The target is a bacterial 4-carboxymuconolactone decarboxylase.

Target sequence: MNEKERHELGMQHRRAVLGDAWVDRATGNLNDFNREFQDLITRYAWGEIWSRPGLDRKTRSCMVLATCIALGRWEEFRLHVRGAFNNGLTQDEVKEVILQSAIYAGVPAANTAIHHAQAVISELNPPP

Starting nanobody, numbered sequentially along the chain: EVQLVESGGGLVQAGGSLRLSCVASGITLGNGALAWYRQPPGNERDWVATIFGELKLYADSVKGRFTVSRDNAKNTLYLQMNSLEPEDTATYYCWDGDRSIWGQGTLVTVSS

Modelled complex:
């Protein structure tokens, strides 16, 4: 697989996880300042790591959510709550990730995560 | 009860062709990421081909000889293998990328 092919595969995974509307908006915001960084993300996050057969996409989503909670990355957390539902997590499974994170990342961070997840759920209306 | 079942393997002479099938049950394959891998005897499992929506990608060793395709009506992934070489001898596995589910494999033996 060459770098062009990795980028093409990366875009397919990115759209599947984050949704076409979000990816189209992000693509529309490309400019000379951010293009190389976005290509790096597309090739190596989406085309390399998310494409690996060793873990299923639900498990990868849980890891991203927990990492974002622990680091306080709330913009990325909200994006990846959307991604988690696209990857087949239920509302109850997102709740379980936040509950687990309260133990290892702390109750205040998990409380903030609850509020951000509720906002995304209200917007998307996903299955319980 | 979710499973992928490969078929179509067997013994074939070099230069021959085989068509592998991977039938899914308990899930719908849809337009998600699907792939073929192969494990040569005594070696690691290697990527062969991926189909994801309309995108089709191939390992360099099989480009021009193999074609991946999907039939959603039959919930089946295919690998058409042409111009087979002894180096293509392996157990071939299908893989569903959404759930990371593997089939049990089908053996392809290419004789000289």
């Amino acid at each position: 697989m060459n770098e062009k092919e990795r980028h093409e595969l990366g875009m397919q995974h990115r759209r599947a996880v984050l949704g076409d509307a979000w990816v189209d908006r992000a693509t529309g915001n490309l400019n000379d300042f951010n293009r190389e960084f976005q290509d790096l993300i597309t090739r190596y996050a989406w085309g390399e790591i998310w494409s690996r057969p060793g873990l299923d996409r639900k498990t990868r989503s849980c890891m991203v959510l927990a990492t974002c909670i622990a680091l306080g990355r709330w913009e990325e957390f909200r994006l990846h709550v959307r991604g988690a539902f696209n990857n087949g997590l239920t509302q109850d499974e997102v709740k379980e990730v936040i509950l687990q994170s309260a133990i290892y990342a702390g109750v205040p961070a998990a409380n903030t995560a609850i509020h951000h997840a509720q906002a995304v759920i209200s917007e998307l209306n996903p299955p319980p | 009860e979710v499973q992928l079942v490969e078929s179509g393997g067997g013994l074939v002479q070099a230069g021959g062709s085989l068509r592998l099938s991977c039938v899914a049950s308990g899930i719908t394959l849809g337009n998600g990421a699907l792939a073929w891998y192969r494990q040569p005897p005594g070696n690691e499992r290697d990527w062969v081909a991926t189909i994801f929506g309309e995108l089709k990608l191939y390992a360099d060793s099989v480009k021009g000889r193999f074609t991946v395709s999907r039939d959603n009506a039959k919930n089946t992934l295919y690998l058409q293998m042409n111009s087979l070489e002894p180096e293509d001898t392996a157990t071939y596995y299908c893989w569903d990328g959404d759930r990371s589910i593997w089939g049990q494999g089908t053996l392809v033996t290419v004789s000289s």

All structures and effects on binding come from a predictive model and its assessment of the interface, not from measurement.

The first step applies F52→L to the starting nanobody, the initial baseline, where this CDR2 ring rests against the target's helical Q12 and H13. The variant ranks far worse. Leucine reaches both residues, which suggests that a branched side chain cannot substitute for a flat aromatic face.

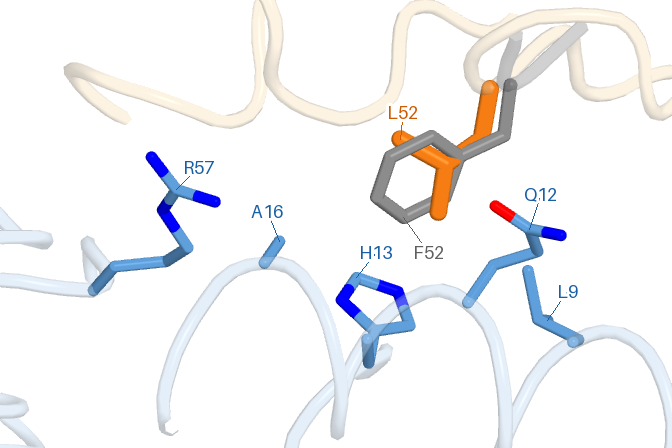
F52→L, with the old side chain gray, the new one orange and target residues, including Q12 and H13, blue. Each close-up shows one of several predicted models, with close polar atoms joined by dashes; the text goes by what most predictions agree on, which may be fewer bonds.

F52→L + L55→S repeats that replacement and also alters the CDR2 leucine lying against target E8, L9 and Q12. The pair is far inferior by the score. The model cannot place it reliably, perhaps because two neighboring contacts with the helix lose nonpolar surface together.

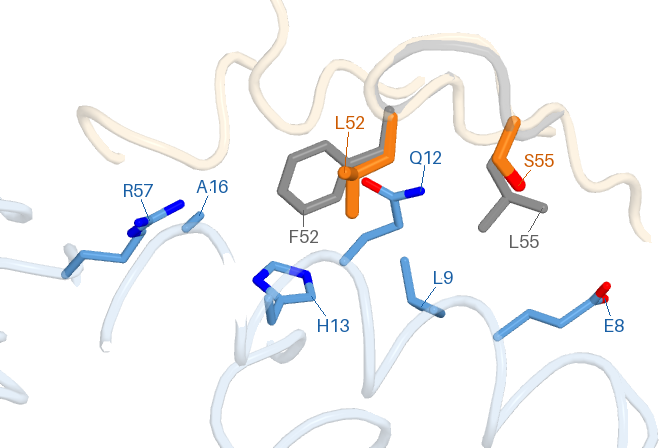
F52→L + L55→S overlaid on the baseline pose, near target E8, L9, Q12 and H13.

F52→Y adds a hydroxyl to the ring that meets target Q12 and H13. This design underperforms in silico. Tyrosine keeps both contacts, reaches target L9 and hydrogen-bonds to target R57, so the contacts alone do not explain the decline; partly burying the hydroxyl may cost more than its bond returns.

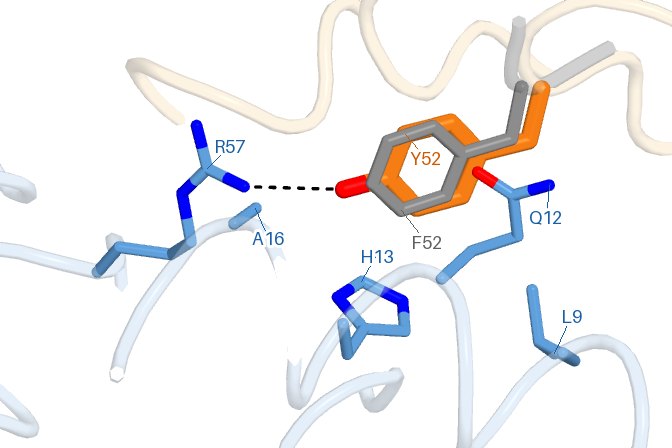
F52→Y among target L9, Q12, H13 and R57.

F52→S takes the ring away from target Q12 and H13 altogether, and the result ranks far worse. No dependable pose emerges. Serine is probably too small and polar to cover this stretch of helix.

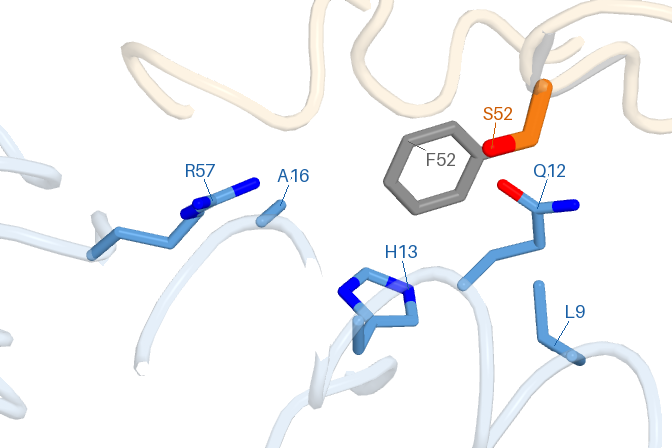
F52→S superposed on the baseline pose, beside target Q12 and H13.

In CDR3, G97→R puts a long cationic side chain where glycine only grazes target R57. It is inferior by the score. The nanobody adopts a different pose, its arginine hydrogen-bonding to the backbone of target E123 and lying against L124 and P126. The original site may accommodate arginine poorly, given the like charge of target R57.

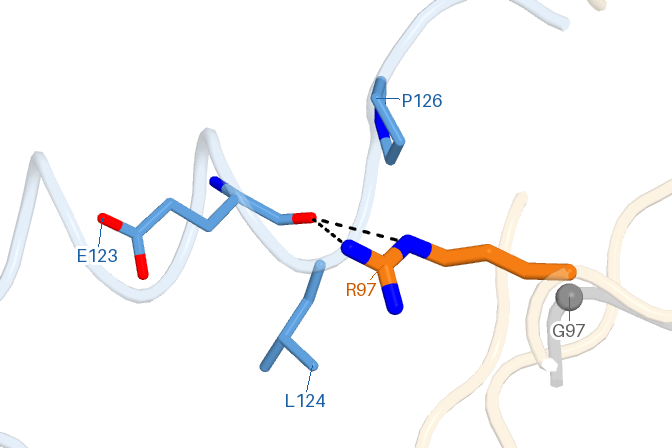
G97→R with target E123, L124 and P126, the old binder laid onto the new pose.

N31→K + L55→R changes a CDR1 residue with no persistent contact and the leucine covering target E8, L9 and Q12. The variant underperforms by a wide margin, and its placement is uncertain. Putting charge into a packing contact is a plausible cause, although neither replacement is tested alone.

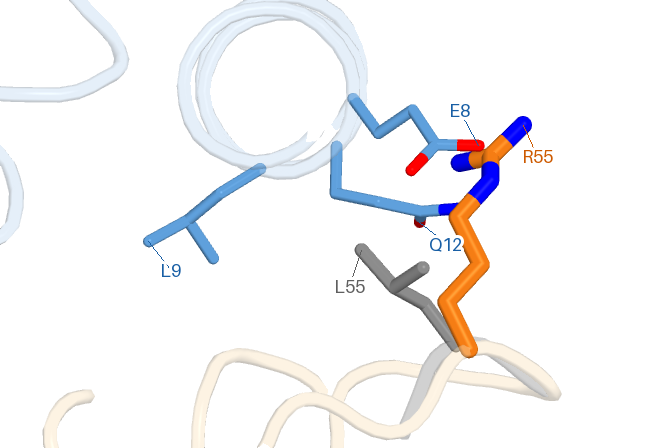
L55→R overlaid on the baseline pose, facing target E8, L9 and Q12.

A33→W enlarges a CDR1 residue that just brushes target H13. The ranking is essentially unchanged, and the baseline keeps alanine. Tryptophan settles against target H13 and S51, but binder W102 loses contact with target P53, so gain and loss may cancel.

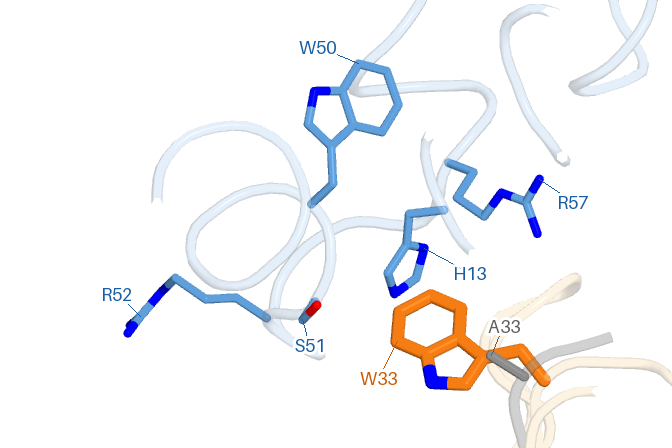
A33→W near target H13, W50 and S51.

T50→S + G97→V alters CDR2 and CDR3 residues in marginal contact with target L9 and R57, respectively. This combination ranks far worse. Serine has no stable partner, valine meets target S51, and binder D98 gains packing against target R57, while binder S100 loses its hydrogen bond to the target's P53 backbone. That loss may reflect an unfavorable shift of CDR3.

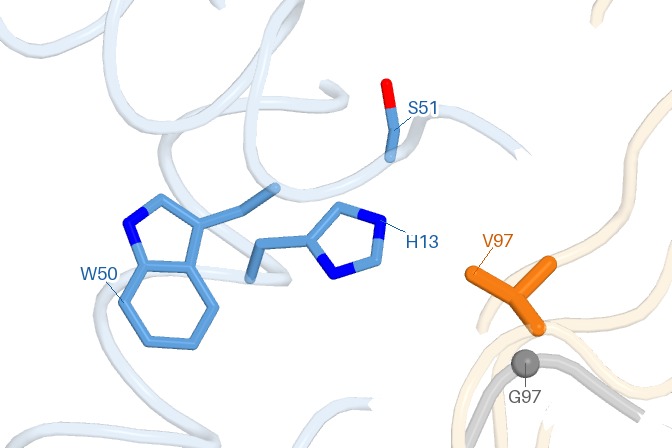
G97→V beside target H13, W50 and S51.

F52→W + L57→I changes the ring on target Q12 and H13 and the CDR2 leucine on target M1, E5 and L9. By the score, the design is far inferior. Isoleucine keeps the same partners and tryptophan adds target L9 and A16, yet the bond from binder S100 to target P53 disappears. The reshaped CDR2 may disturb the seating of CDR3.

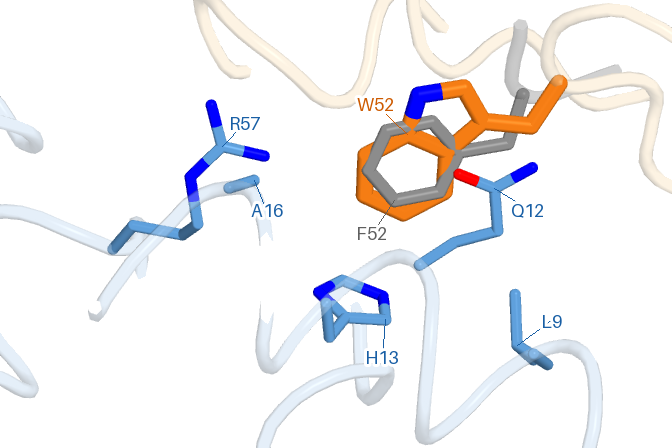
F52→W with target L9, Q12, H13 and A16.

L57→A + G97→L shortens the side chain touching target M1, E5 and L9 and enlarges the glycine near target R57. It underperforms severely in silico. No reliable complex is predicted, which could reflect a cavity in one place, crowding in the other, or both.

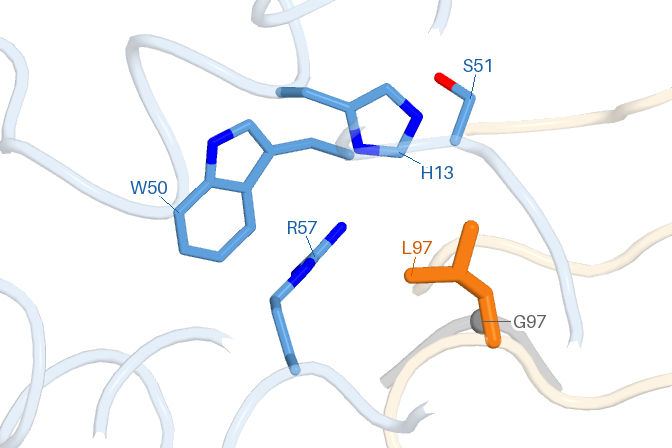
G97→L among target H13, W50, S51 and R57.

L55→F + G97→L adds bulk both against target E8, L9 and Q12 and at the glycine bordering target R57. The pair ranks far worse, with an unresolved pose. Either side chain may be the wrong shape for the available space.

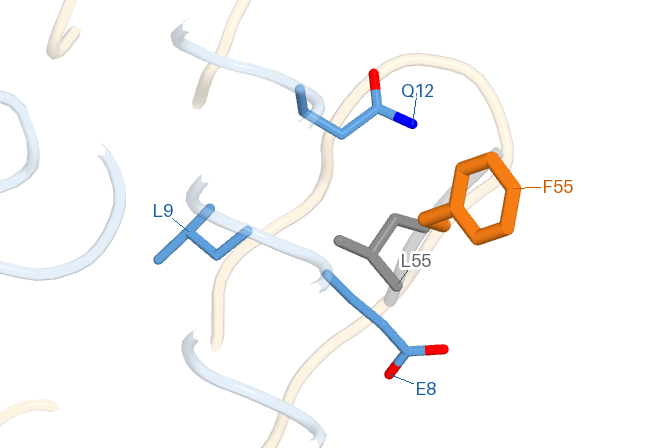
L55→F superposed on the baseline pose, beside target E8, L9 and Q12.

G97→N + D98→E replaces that same glycine and the adjacent aspartate, which forms a salt bridge and a backbone-to-backbone hydrogen bond with target R57. The variant outperforms the baseline in silico, and both replacements are carried forward. Asparagine hydrogen-bonds to the backbone of target W50, while glutamate keeps the backbone bond to R57 and exchanges the salt bridge for packing. Binder S100 also gains contact with the target's L55. An extra polar anchor plausibly seats CDR3 better, but the two contributions cannot be separated.

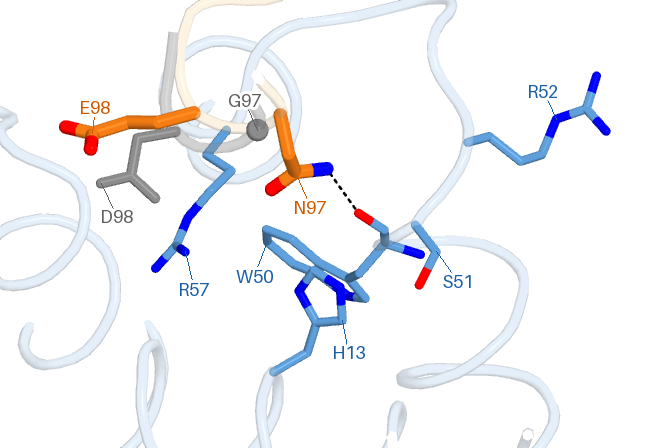
G97→N + D98→E with target W50, S51 and R57.

S100→N lengthens a CDR3 residue that hydrogen-bonds to the target's P53 backbone and touches its L55 and D56. This design is superior by the score and becomes the baseline. Asparagine bonds instead to the backbone of target G54 and lies along G54, L55 and D56. Its longer amide probably suits the exposed peptide groups of this loop.

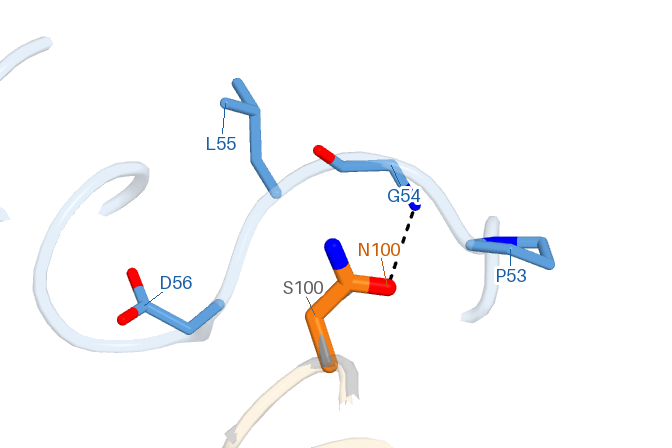
S100→N alongside target P53, G54, L55 and D56.

L57→N + N97→L makes the contact with target M1, E5 and L9 polar and removes the amide bonded to target W50. The result ranks far worse and has no trustworthy pose. The swap seems to mismatch both sites, since asparagine offers little nonpolar surface and a leucine side chain cannot hydrogen-bond.

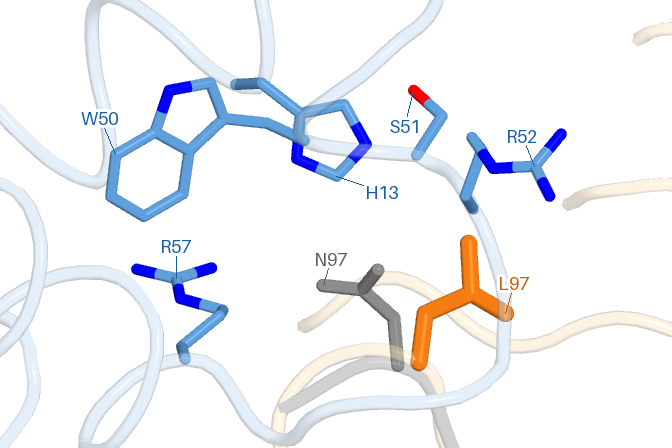
N97→L overlaid on the baseline pose, near target W50, S51 and R57.

E54→T + K56→E alters the charges of two CDR2 residues that lack lasting contact with the target. The variant ranks about level with the baseline and is not retained. Neither new side chain engages the target, which likely explains the tolerance.

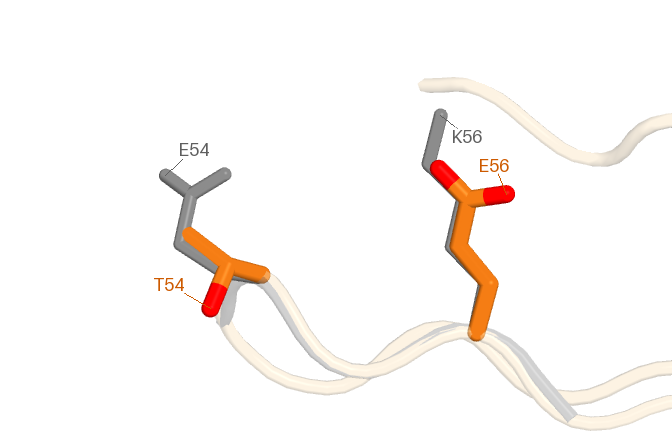
E54→T + K56→E, with no target residue close enough to draw.

L55→K + N97→E introduces charges at the leucine on target E8, L9 and Q12 and the asparagine bonded to target W50. It is greatly inferior by the score. The model finds no convincing arrangement; lysine may pack poorly, and glutamate's carboxylate cannot donate a hydrogen bond as an amide can.

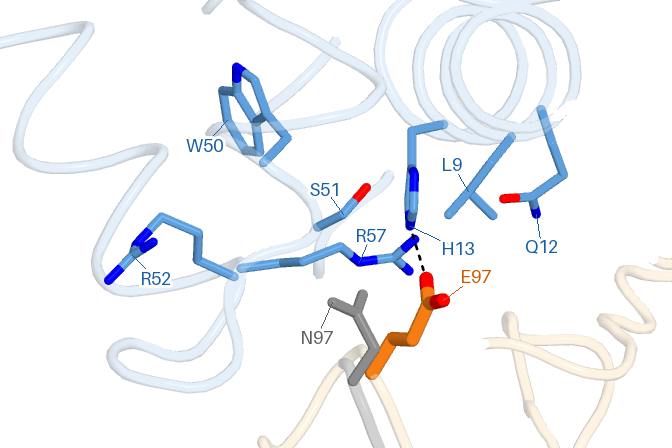
N97→E among target H13, W50, S51 and R57.

K56→P replaces a lysine that has no regular target partner. The design underperforms heavily in silico and cannot be positioned with confidence. Because glutamate is tolerated here in an earlier pair, the likely cause is proline's constrained backbone, which could displace the flanking binder residues L55 and L57.

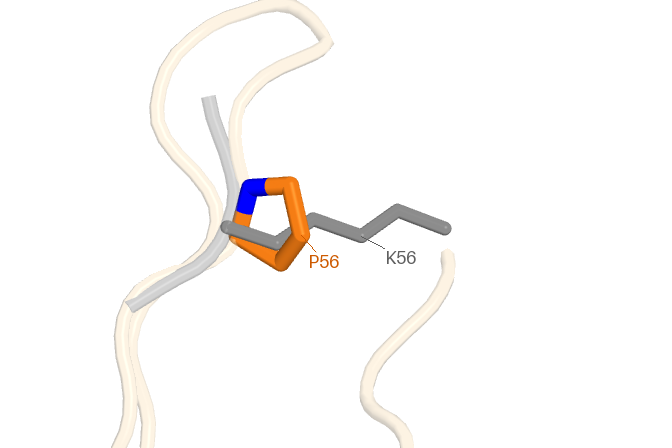
K56→P superposed on the baseline pose, with no target residue near enough to show.

F52→H puts a smaller, more polar ring where phenylalanine now contacts target Q12, H13 and A16. It ranks far worse, leaving the pose in doubt. Aromatic character alone appears insufficient without phenylalanine's size and hydrophobicity.

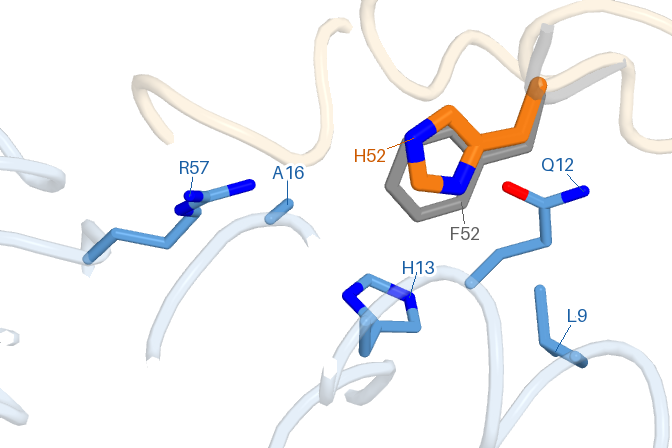
F52→H overlaid on the baseline pose, beside target Q12, H13 and A16.

L57→Q + W95→L changes the leucine on target M1, E5 and L9 and the CDR3 tryptophan on target R52 and P53. The variant is far inferior by the score. No secure pose is found, possibly because nonpolar packing diminishes at both the helix and the loop.

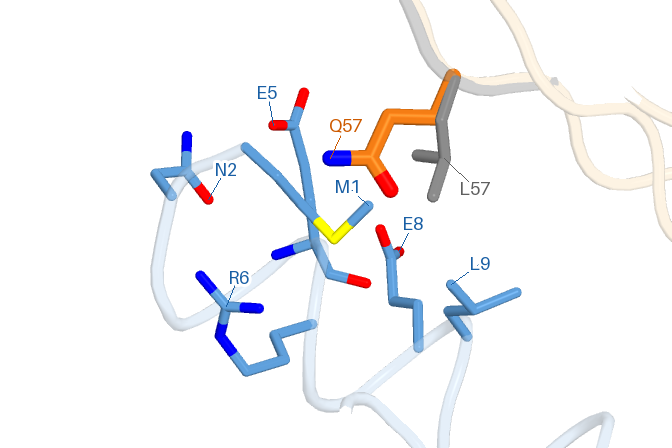
L57→Q superposed on the baseline pose, near target M1, E5 and L9.

The best design overall carries G97→N + D98→E + S100→N. It ranks far better than the starting nanobody, and its interface is predicted with confidence.

Final sequence: EVQLVESGGGLVQAGGSLRLSCVASGITLGNGALAWYRQPPGNERDWVATIFGELKLYADSVKGRFTVSRDNAKNTLYLQMNSLEPEDTATYYCWDNERNIWGQGTLVTVSS

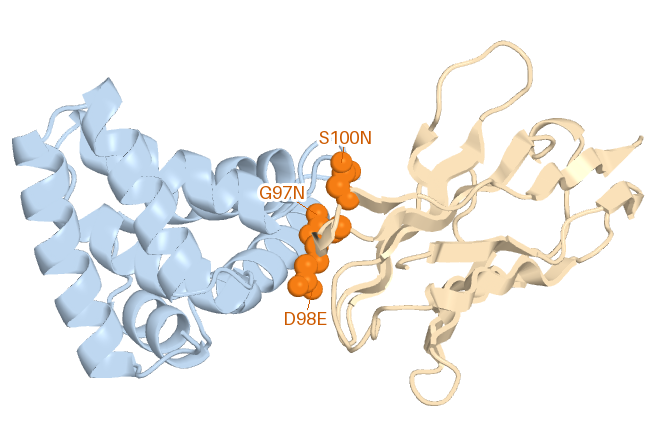
The final complex, with the target pale blue, the binder pale orange and side chains that differ from the start as orange spheres.

For this target, the predictions favor closely fitted nonpolar side chains against the N-terminal region: binder F52 on target Q12, H13 and A16, binder L55 on E8, L9 and Q12, and binder L57 on M1, E5 and L9. Phenylalanine outranks every alternative tried at position 52, whereas the case for the two leucines rests on paired replacements. Binder Y37, W95 and W102 supply aromatic packing at target P53, binder W47 meets target M1, and binder K63 forms a salt bridge with target E5, although none of these is tested alone.

In CDR3, the predictions favor neutral amides at 97 and 100 that hydrogen-bond to the target backbone at W50 and G54, together with a glutamate at 98 that preserves the backbone bond to target R57. They disfavor arginine at binder position 97, proline at 56, and the tested combinations that put valine, leucine or glutamate at 97 or disturb the leucines at 55 and 57.